# Minibinder design against a Cytophagales STAS/SEC14 protein

The target is a STAS/SEC14 domain-containing protein from a Cytophagales bacterium.

Target sequence: MYTKKNSIATILLVNFIFYPLSLSHPVGMEQKNLNLELDDSSTTVYWNFEKMYLYVHTKHFENSEQFRQSLELEKDILARKDGRKILYEINELIEMSKEDRAHIRDEHIPHLVRKGLKFMALVTPHQQVMKDVFVDTIRGTFAEEDLEIQFFDAIEEAEDWLKTK

Starting binder: MRRRTSASIRARMLRVLRARRDGGDLQAAARELLRYIVENVGLRSEEELDWAFNFIMLIFGPSADDEDFDEDELREELRRAFAAR

Backbone model:
């Protein structure tokens, strides 16, 4: 388990996932200013150039290598686009190893923030009652960072919030 | 519920962060936070409990090399507390 495959994420981004998915997507997806970068059984990633945010849909966890490649892609896209906004959609419980959780917490998110990430919208099917728990949890971890985090029930609400930023 | 519950969660979260920083009993602090959530947040299913647990472990869980933190024991304890509500 490791994260040293930056070239693999770049290769996936450039030539093989984008073309097939463009052909298979509903007309509105590509024509709505979306740059699809990855769409596999675990994760969908695209850049929304109309609304200037990175979209990440974590569907389920398959294995650590595939997961780590998706994290490298997040870094690569945000760097290329000078992105400051991310929208995570989280549908399922993700049973990550202790090592993968520590990597996200202690390396990945801090890296994104150091590179300019400012706003993180989290879309989850879990109810309004859960919002206060997750906001306070994340705020405590990233207290010295200028990262604003908010929870939403729907993508449209998250997009509206990001638009004000 | 949100203002009172949120402040109580924040206080317990700060205790978890202090335990991580200072080498305290991280599992006991995490237990206090998670039991409070089970008892006070109105979780409606075991799925919501598992999601909250996994998320708390993501943000506040032990370092990768902490062999003394028994995550499985804690999860089962919380599932029993949830079922007993």
């Amino acid at each position: 388990m490791y994260t040293k495959k930056n070239s693999i994420a770049t290769i996936l981004l450039v030539n093989f996932i984008f073309y097939p998915l463009s052909l298979s997507h509903p007309v509105g997806m590509e024509q709505k200013n979306l740059n699809l970068e990855l769409d596999d059984s675990s994760t969908t990633v695209y850049w929304n150039f109309e609304k200037m945010y990175l979209y990440v849909h974590t569907k389920h966890f398959e294995n650590s290598e595939q997961f780590r490649q998706s994290l490298e892609l997040e870094k690569d896209i945000l760097a290329r686009k000078d992105g400051r906004k991310i929208l995570y959609e989280i549908n399922e419980l993700i049973e990550m190893s202790k090592e993968d959780r520590a990597h996200i917490r202690d390396e990945h998110i801090p890296h994104l923030v150091r590179k300019g990430l400012k706003f993180m919208a989290l879309v989850t099917p879990h109810q309004q009652v859960m919002k206060d728990v997750f906001v306070d949890t994340i705020r405590g971890t990233f207290a010295e960072e200028d990262l604003e985090i908010q929870f939403f029930d729907a993508i449209e609400e998250a997009e509206d919030w990001l638009k004000t930023k | 519920m949100r203002r009172r519950t949120s402040a109580s969660i924040r206080a317990r979260m700060l205790r978890v962060l202090r335990a991580r920083r200072d080498g305290g009993d991280l599992q006991a602090a995490a237990r206090e936070l998670l039991r409070y959530i089970v008892e006070n947040v109105g979780l409606r299913s075991e799925e919501e409990l598992d999601w909250a647990f996994n998320f708390i472990m993501l943000i506040f869980g032990p370092s990768a090399d902490d062999e003394d933190f028994d995550e499985d024991e804690l999860r089962e304890e919380l599932r029993r507390a949830f079922a007993a509500r």

All structures and binding outcomes here are computed predictions, not laboratory measurements.

Variant 1. Grafting V41L/F60Y onto the starting binder leaves its predicted grip on the target about the same. Loop residue L41 keeps valine's contact with target V133 but loses V129, while Y60 in helix 3 rests against target T137 much as phenylalanine does. The starting design remains the incumbent.

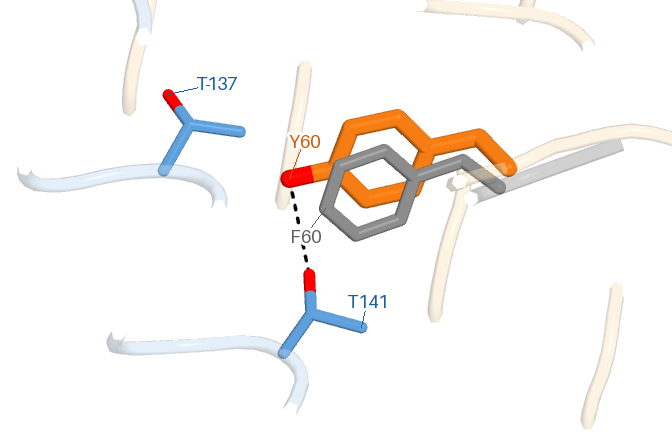
F60Y beside target T137 and T141, with the old side chain gray, the new one orange and target residues blue. Dashes in these pictures mark polar contacts in a single prediction; the text counts only contacts that most of the models share.

Variant 2. Assuming the binder acquires A52Y/L58E, the complex is predicted to be far less stable. In the incumbent's helix 3, A52 grazes target M130 and F134, and L58 lies against target R101 and I104. The variant cannot be placed reliably. Crowding at 52 or a charge in place of leucine's nonpolar packing could be responsible.

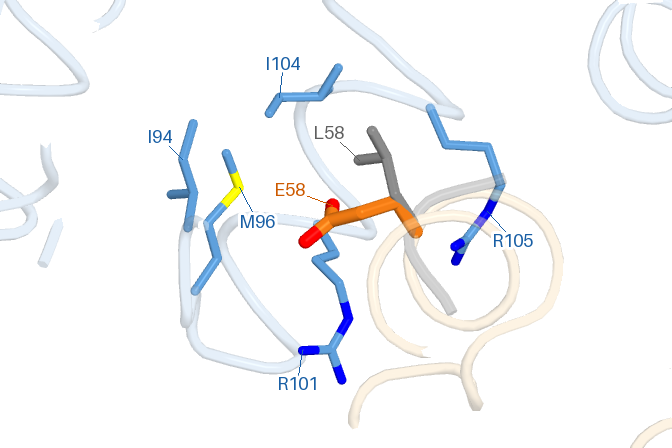
L58E overlaid on the earlier pose, near target M96, R101, I104 and R105.

Variant 3. With I9M, the binder is expected to bind more tightly. This helix 1 residue touches target V133 before and after, so its own contacts do not explain the gain. New packing appears in helix 3, where E47 meets target H126 and F55 reaches target L93 and M130. The variant becomes the incumbent.

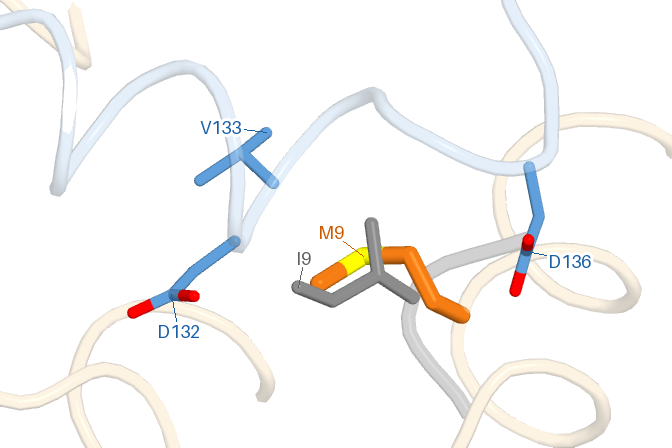
I9M beside target D132, V133 and D136.

Variant 4. The predicted consequence of W51M is a loss in binding. Tryptophan in helix 3 spans target I90, L93, H126 and M130, whereas methionine reaches only target Q127, and binder E47 no longer packs against H126. A thin, flexible chain apparently cannot cover the same surface as a broad ring. W51 stays.

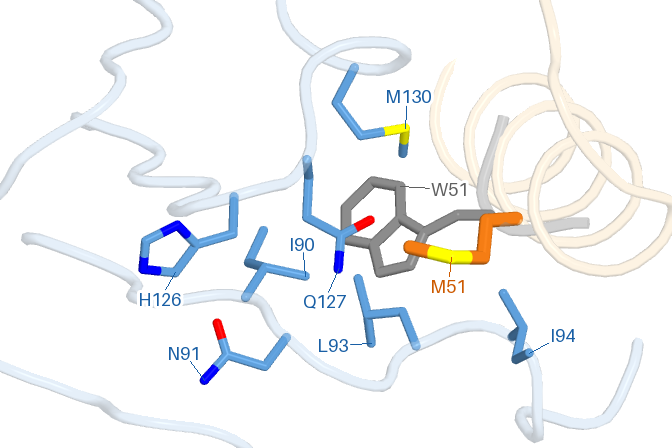
W51M among target I90, L93, H126, Q127 and M130.

Variant 5. What R10Y/G61Y does is reduce predicted binding. In helix 1, Y10 trades arginine's glancing contacts with target D136 and T137 for packing and a hydrogen bond at target G140. In the loop after helix 3, Y61 loses glycine's backbone hydrogen bond to target R105, and binder M57 loses its own. Those losses may outweigh the new contact, though neither substitution is tested alone.

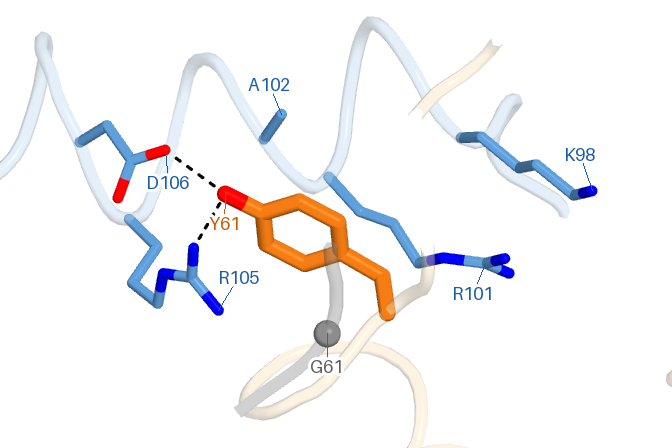
G61Y near target K98, R101, A102 and R105.

Variant 6. Grafting S6Y/E48N/S63V onto the incumbent greatly loosens its modelled grip. Beforehand, S6 in helix 1 hydrogen-bonds to target D136, E48 in helix 3 leans on target V129, and loop residue S63 skims target A102 and R105. No dependable structure emerges for the new complex, leaving the cause unresolved.

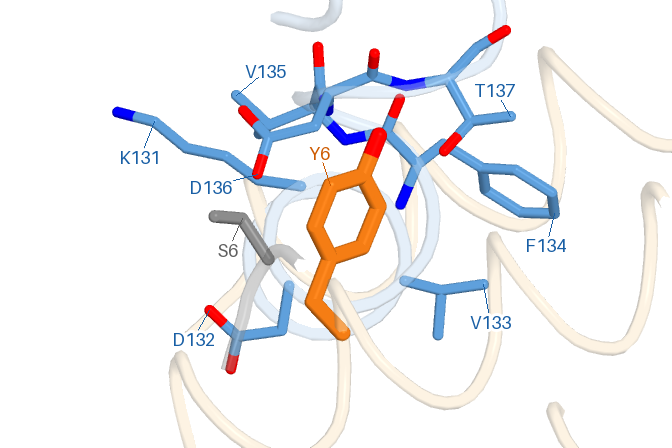
S6Y overlaid on the earlier pose, beside target D132, V133 and D136.

Variant 7. If the binder acquires F55H, the computed complex is about as stable as before. Phenylalanine in helix 3 contacts target L93, M130, F134 and F151; histidine retains only M130 and F134. A smaller, more polar ring seems tolerable, perhaps helped by new packing of binder E48 and W51 against target H126 and E92, respectively. The incumbent keeps F55.

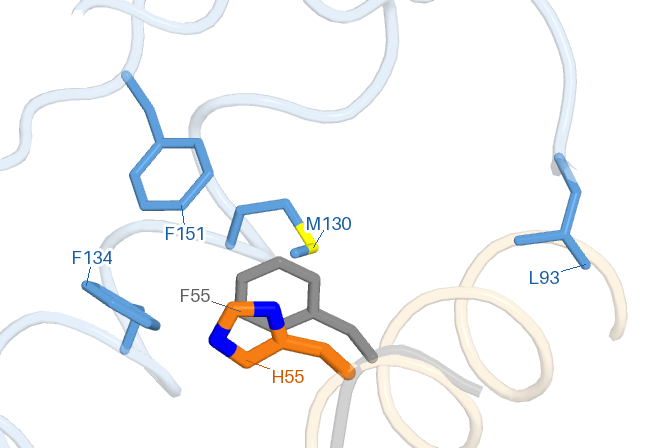
F55H among target L93, M130, F134 and F151.

Variant 8. With A52V/I59L, tighter binding is expected. Both sit in helix 3. Where alanine only brushes target V129, valine settles against target V133, and leucine at 59 exchanges target F142 for F134 and I138. Modest reshaping of nonpolar side chains plausibly improves the fit to this hydrophobic surface, although neither substitution can be credited separately. Both enter the incumbent.

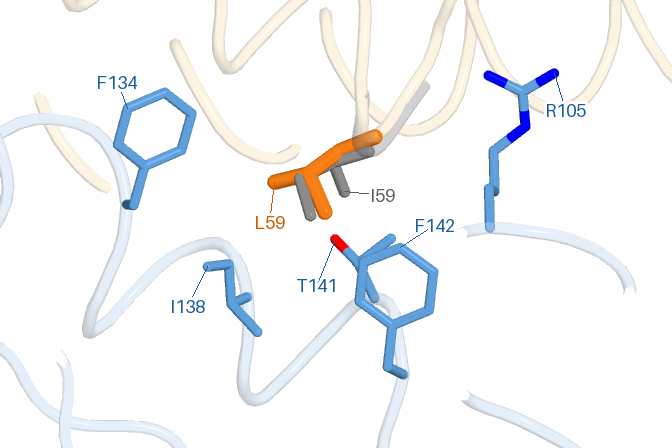
I59L near target F134, I138, T141 and F142.

Variant 9. For E48F/W51L, the computed consequence is weaker binding. F48 keeps target V129 but gives up H126. L51 holds target L93, H126 and M130 while losing tryptophan's reach to I90, N91, E92, T124 and P125, and binder E47 also lets go of H126. As with W51M, losing the ring is a likely cause, but E48F may contribute.

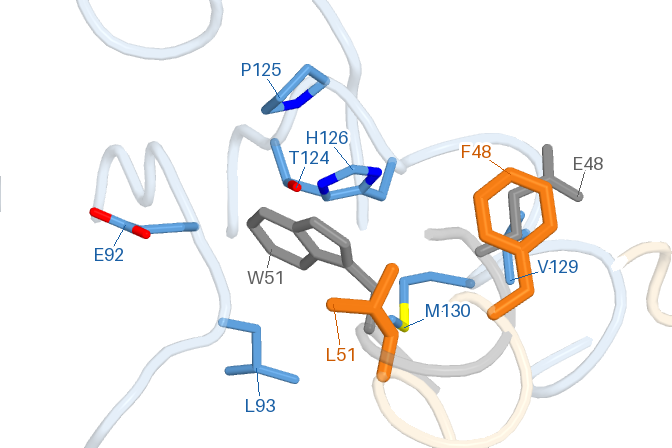
E48F/W51L beside target E92, L93, H126, V129 and M130.

Variant 10. The effect of L43Y/P62R, both in loops, is to reduce modelled binding. Y43 makes fuller contact with target V129 than leucine does, but R62 loses proline's backbone hydrogen bond to target R105, and binder D66 loses its bond to target K98. Removing proline may loosen the loop, and arginine adds positive charge near an already basic patch.

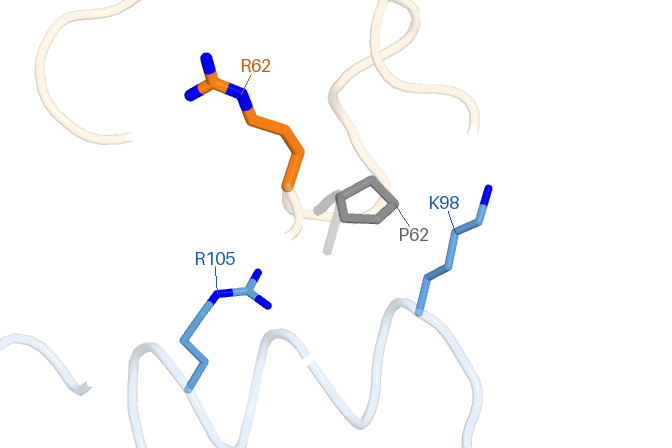
P62R beside target K98 and R105.

Variant 11. Adding S6R/W51F/N54M to the incumbent leaves its predicted grip essentially unchanged. Position 6 stays at the fringe, near target D136. F51 covers less than tryptophan but retains target I90, E92, L93 and H126, while M54 in helix 3 adds target I94 to the existing L93 contact. Another aromatic ring may suffice at 51, or M54 may compensate. None is carried forward.

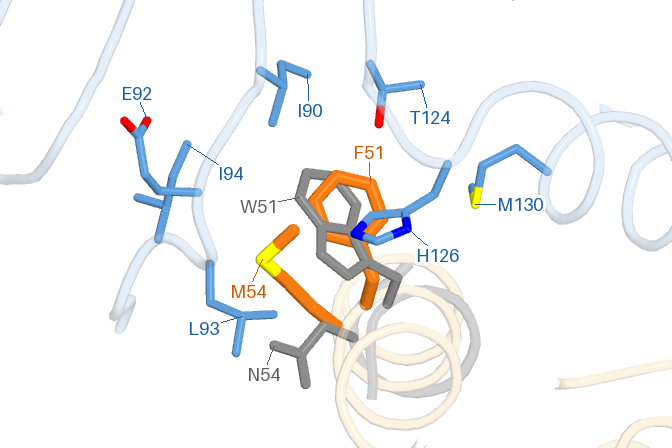
W51F/N54M among target I90, E92, L93, I94 and H126.

Variant 12. Assuming the binder takes on F55Y/L58A/L59A, the complex is predicted to be much less stable. Y55 preserves the contacts with target M130, F134 and F151. However, A58 loses target I104, and A59 loses target F134 and I138. Shortening the two leucines is the likeliest explanation, though a cost from tyrosine's hydroxyl cannot be excluded.

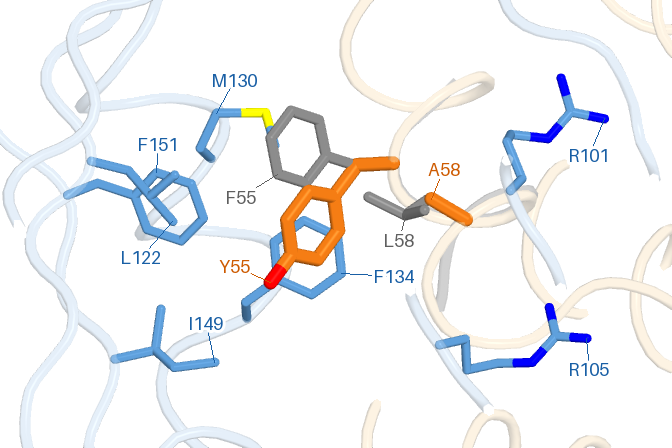
F55Y/L58A near target R101, R105, M130, F134 and F151.

Variant 13. With I37A/I56Y/S63D, the binder is expected to hold the target more tightly. A37 in helix 2 largely withdraws from target V133, Y56 in helix 3 keeps target F134, and loop residue D63 brings a like charge near target D106. These contacts do not explain the gain. A small readjustment might, since binder M1 and L14 now meet target D132 and T141, and E48 hydrogen-bonds to target H126. All three substitutions join the incumbent.

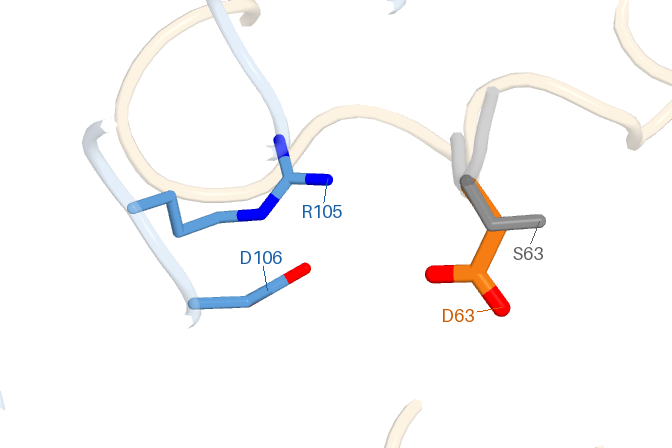
S63D beside target R105 and D106.

Variant 14. E71D makes no appreciable difference to predicted complex formation. The shorter acid in helix 4 still forms the salt bridge with target R101, suggesting that either length serves. The incumbent retains E71.

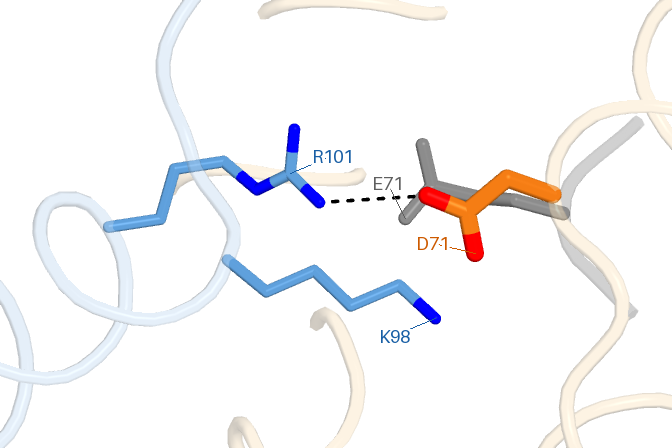
E71D near target K98 and R101.

Variant 15. What E48A/L59M/F60Y does is sharply reduce predicted binding. In the incumbent, E48 hydrogen-bonds to target H126, while L59 and F60 both touch target F134. The variant has no trustworthy bound arrangement. F60Y is tolerated in variant 1, so suspicion leans toward the lost glutamate or the altered shape at 59, although the background now differs.

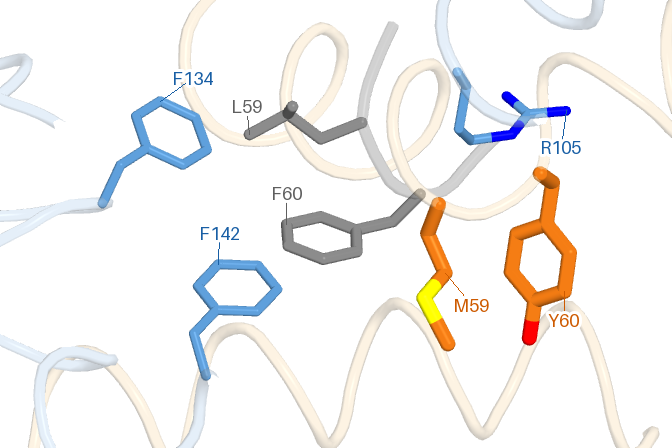
L59M/F60Y overlaid on the earlier pose, near target R105, F134 and F142.

Variant 16. Grafting V52P onto the incumbent severely weakens its predicted grip. Valine sits against target V133 and F134, and the proline variant cannot be positioned with confidence. Proline lacks the backbone hydrogen that a helix needs, so it probably distorts helix 3 right beside W51.

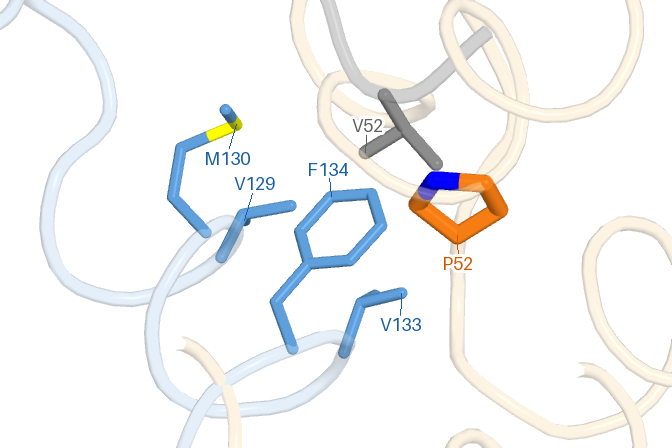
V52P overlaid on the earlier pose, among target V129, M130, V133 and F134.

Variant 17. If the binder reverts through M9I, the modelled complex is about as stable as before. Both side chains contact target V133 and T137. Methionine's advantage in variant 3 therefore seems to depend on the surrounding sequence. M9 stays.

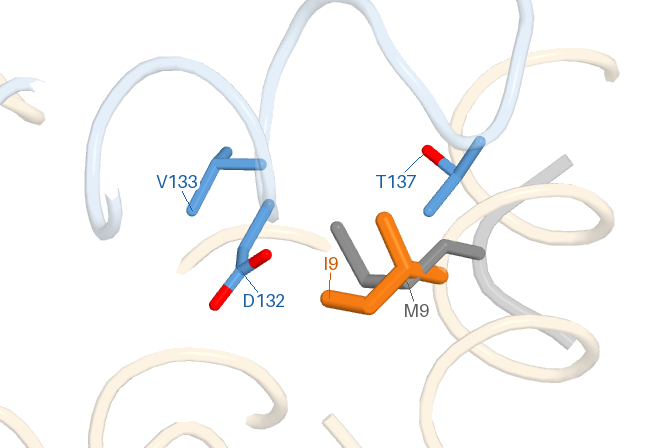
M9I beside target D132, V133 and T137.

Variant 18. With F55L/L58N, the binder is expected to bind far less tightly. The pose shifts: L55 keeps target M130 and F134 but exchanges L122 and F151 for L12, and N58 leaves target R101, I104 and R105 for V14 and N15. A polar residue at 58 may remove a hydrophobic anchor, though the ring at 55 is lost too.

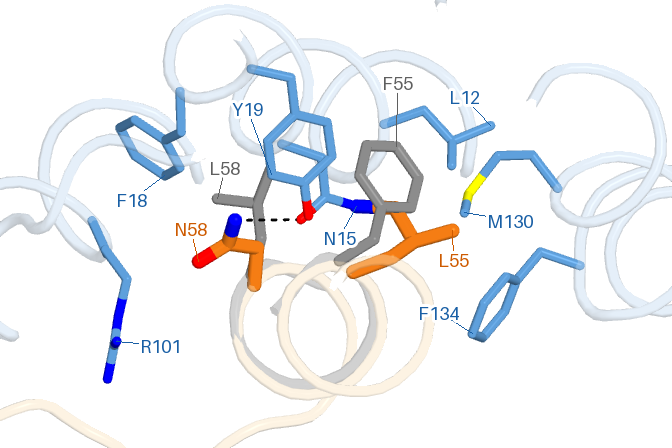
F55L/L58N with the old binder overlaid on the new pose, near target L12, N15, R101, M130 and F134.

The best design is variant 13, which carries I9M/I37A/A52V/I56Y/I59L/S63D. Its interface is modelled with confidence, and its predicted binding is far better than the starting design's.

Final binder: MRRRTSASMRARMLRVLRARRDGGDLQAAARELLRYAVENVGLRSEEELDWVFNFYMLLFGPDADDEDFDEDELREELRRAFAAR

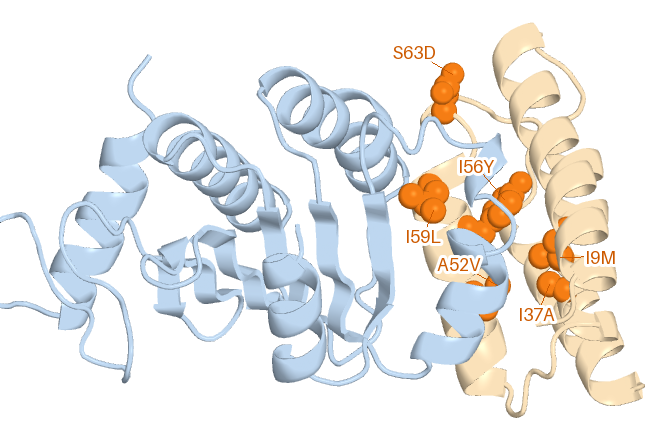
The final complex, with the target pale blue, the binder pale orange and side chains that differ from the start as orange spheres.

The predictions favor an intact helix 3 presenting a nonpolar face to target L93, M130, V133 and F134. On the binder, that means an aromatic ring at 51, a compact valine at 52, a ring such as phenylalanine or histidine at 55, and leucines at 58 and 59, although much of this evidence comes from combined substitutions. Around that core, they favor glutamates at 47 and 48 facing target H126, an acid at 71 facing target R101, and the G61 and P62 loop backbone bonded to target R105. They disfavor proline at 52, methionine or leucine at 51, and combinations that make 58 small or polar, truncate 59, or put bulky residues at 61 or 62.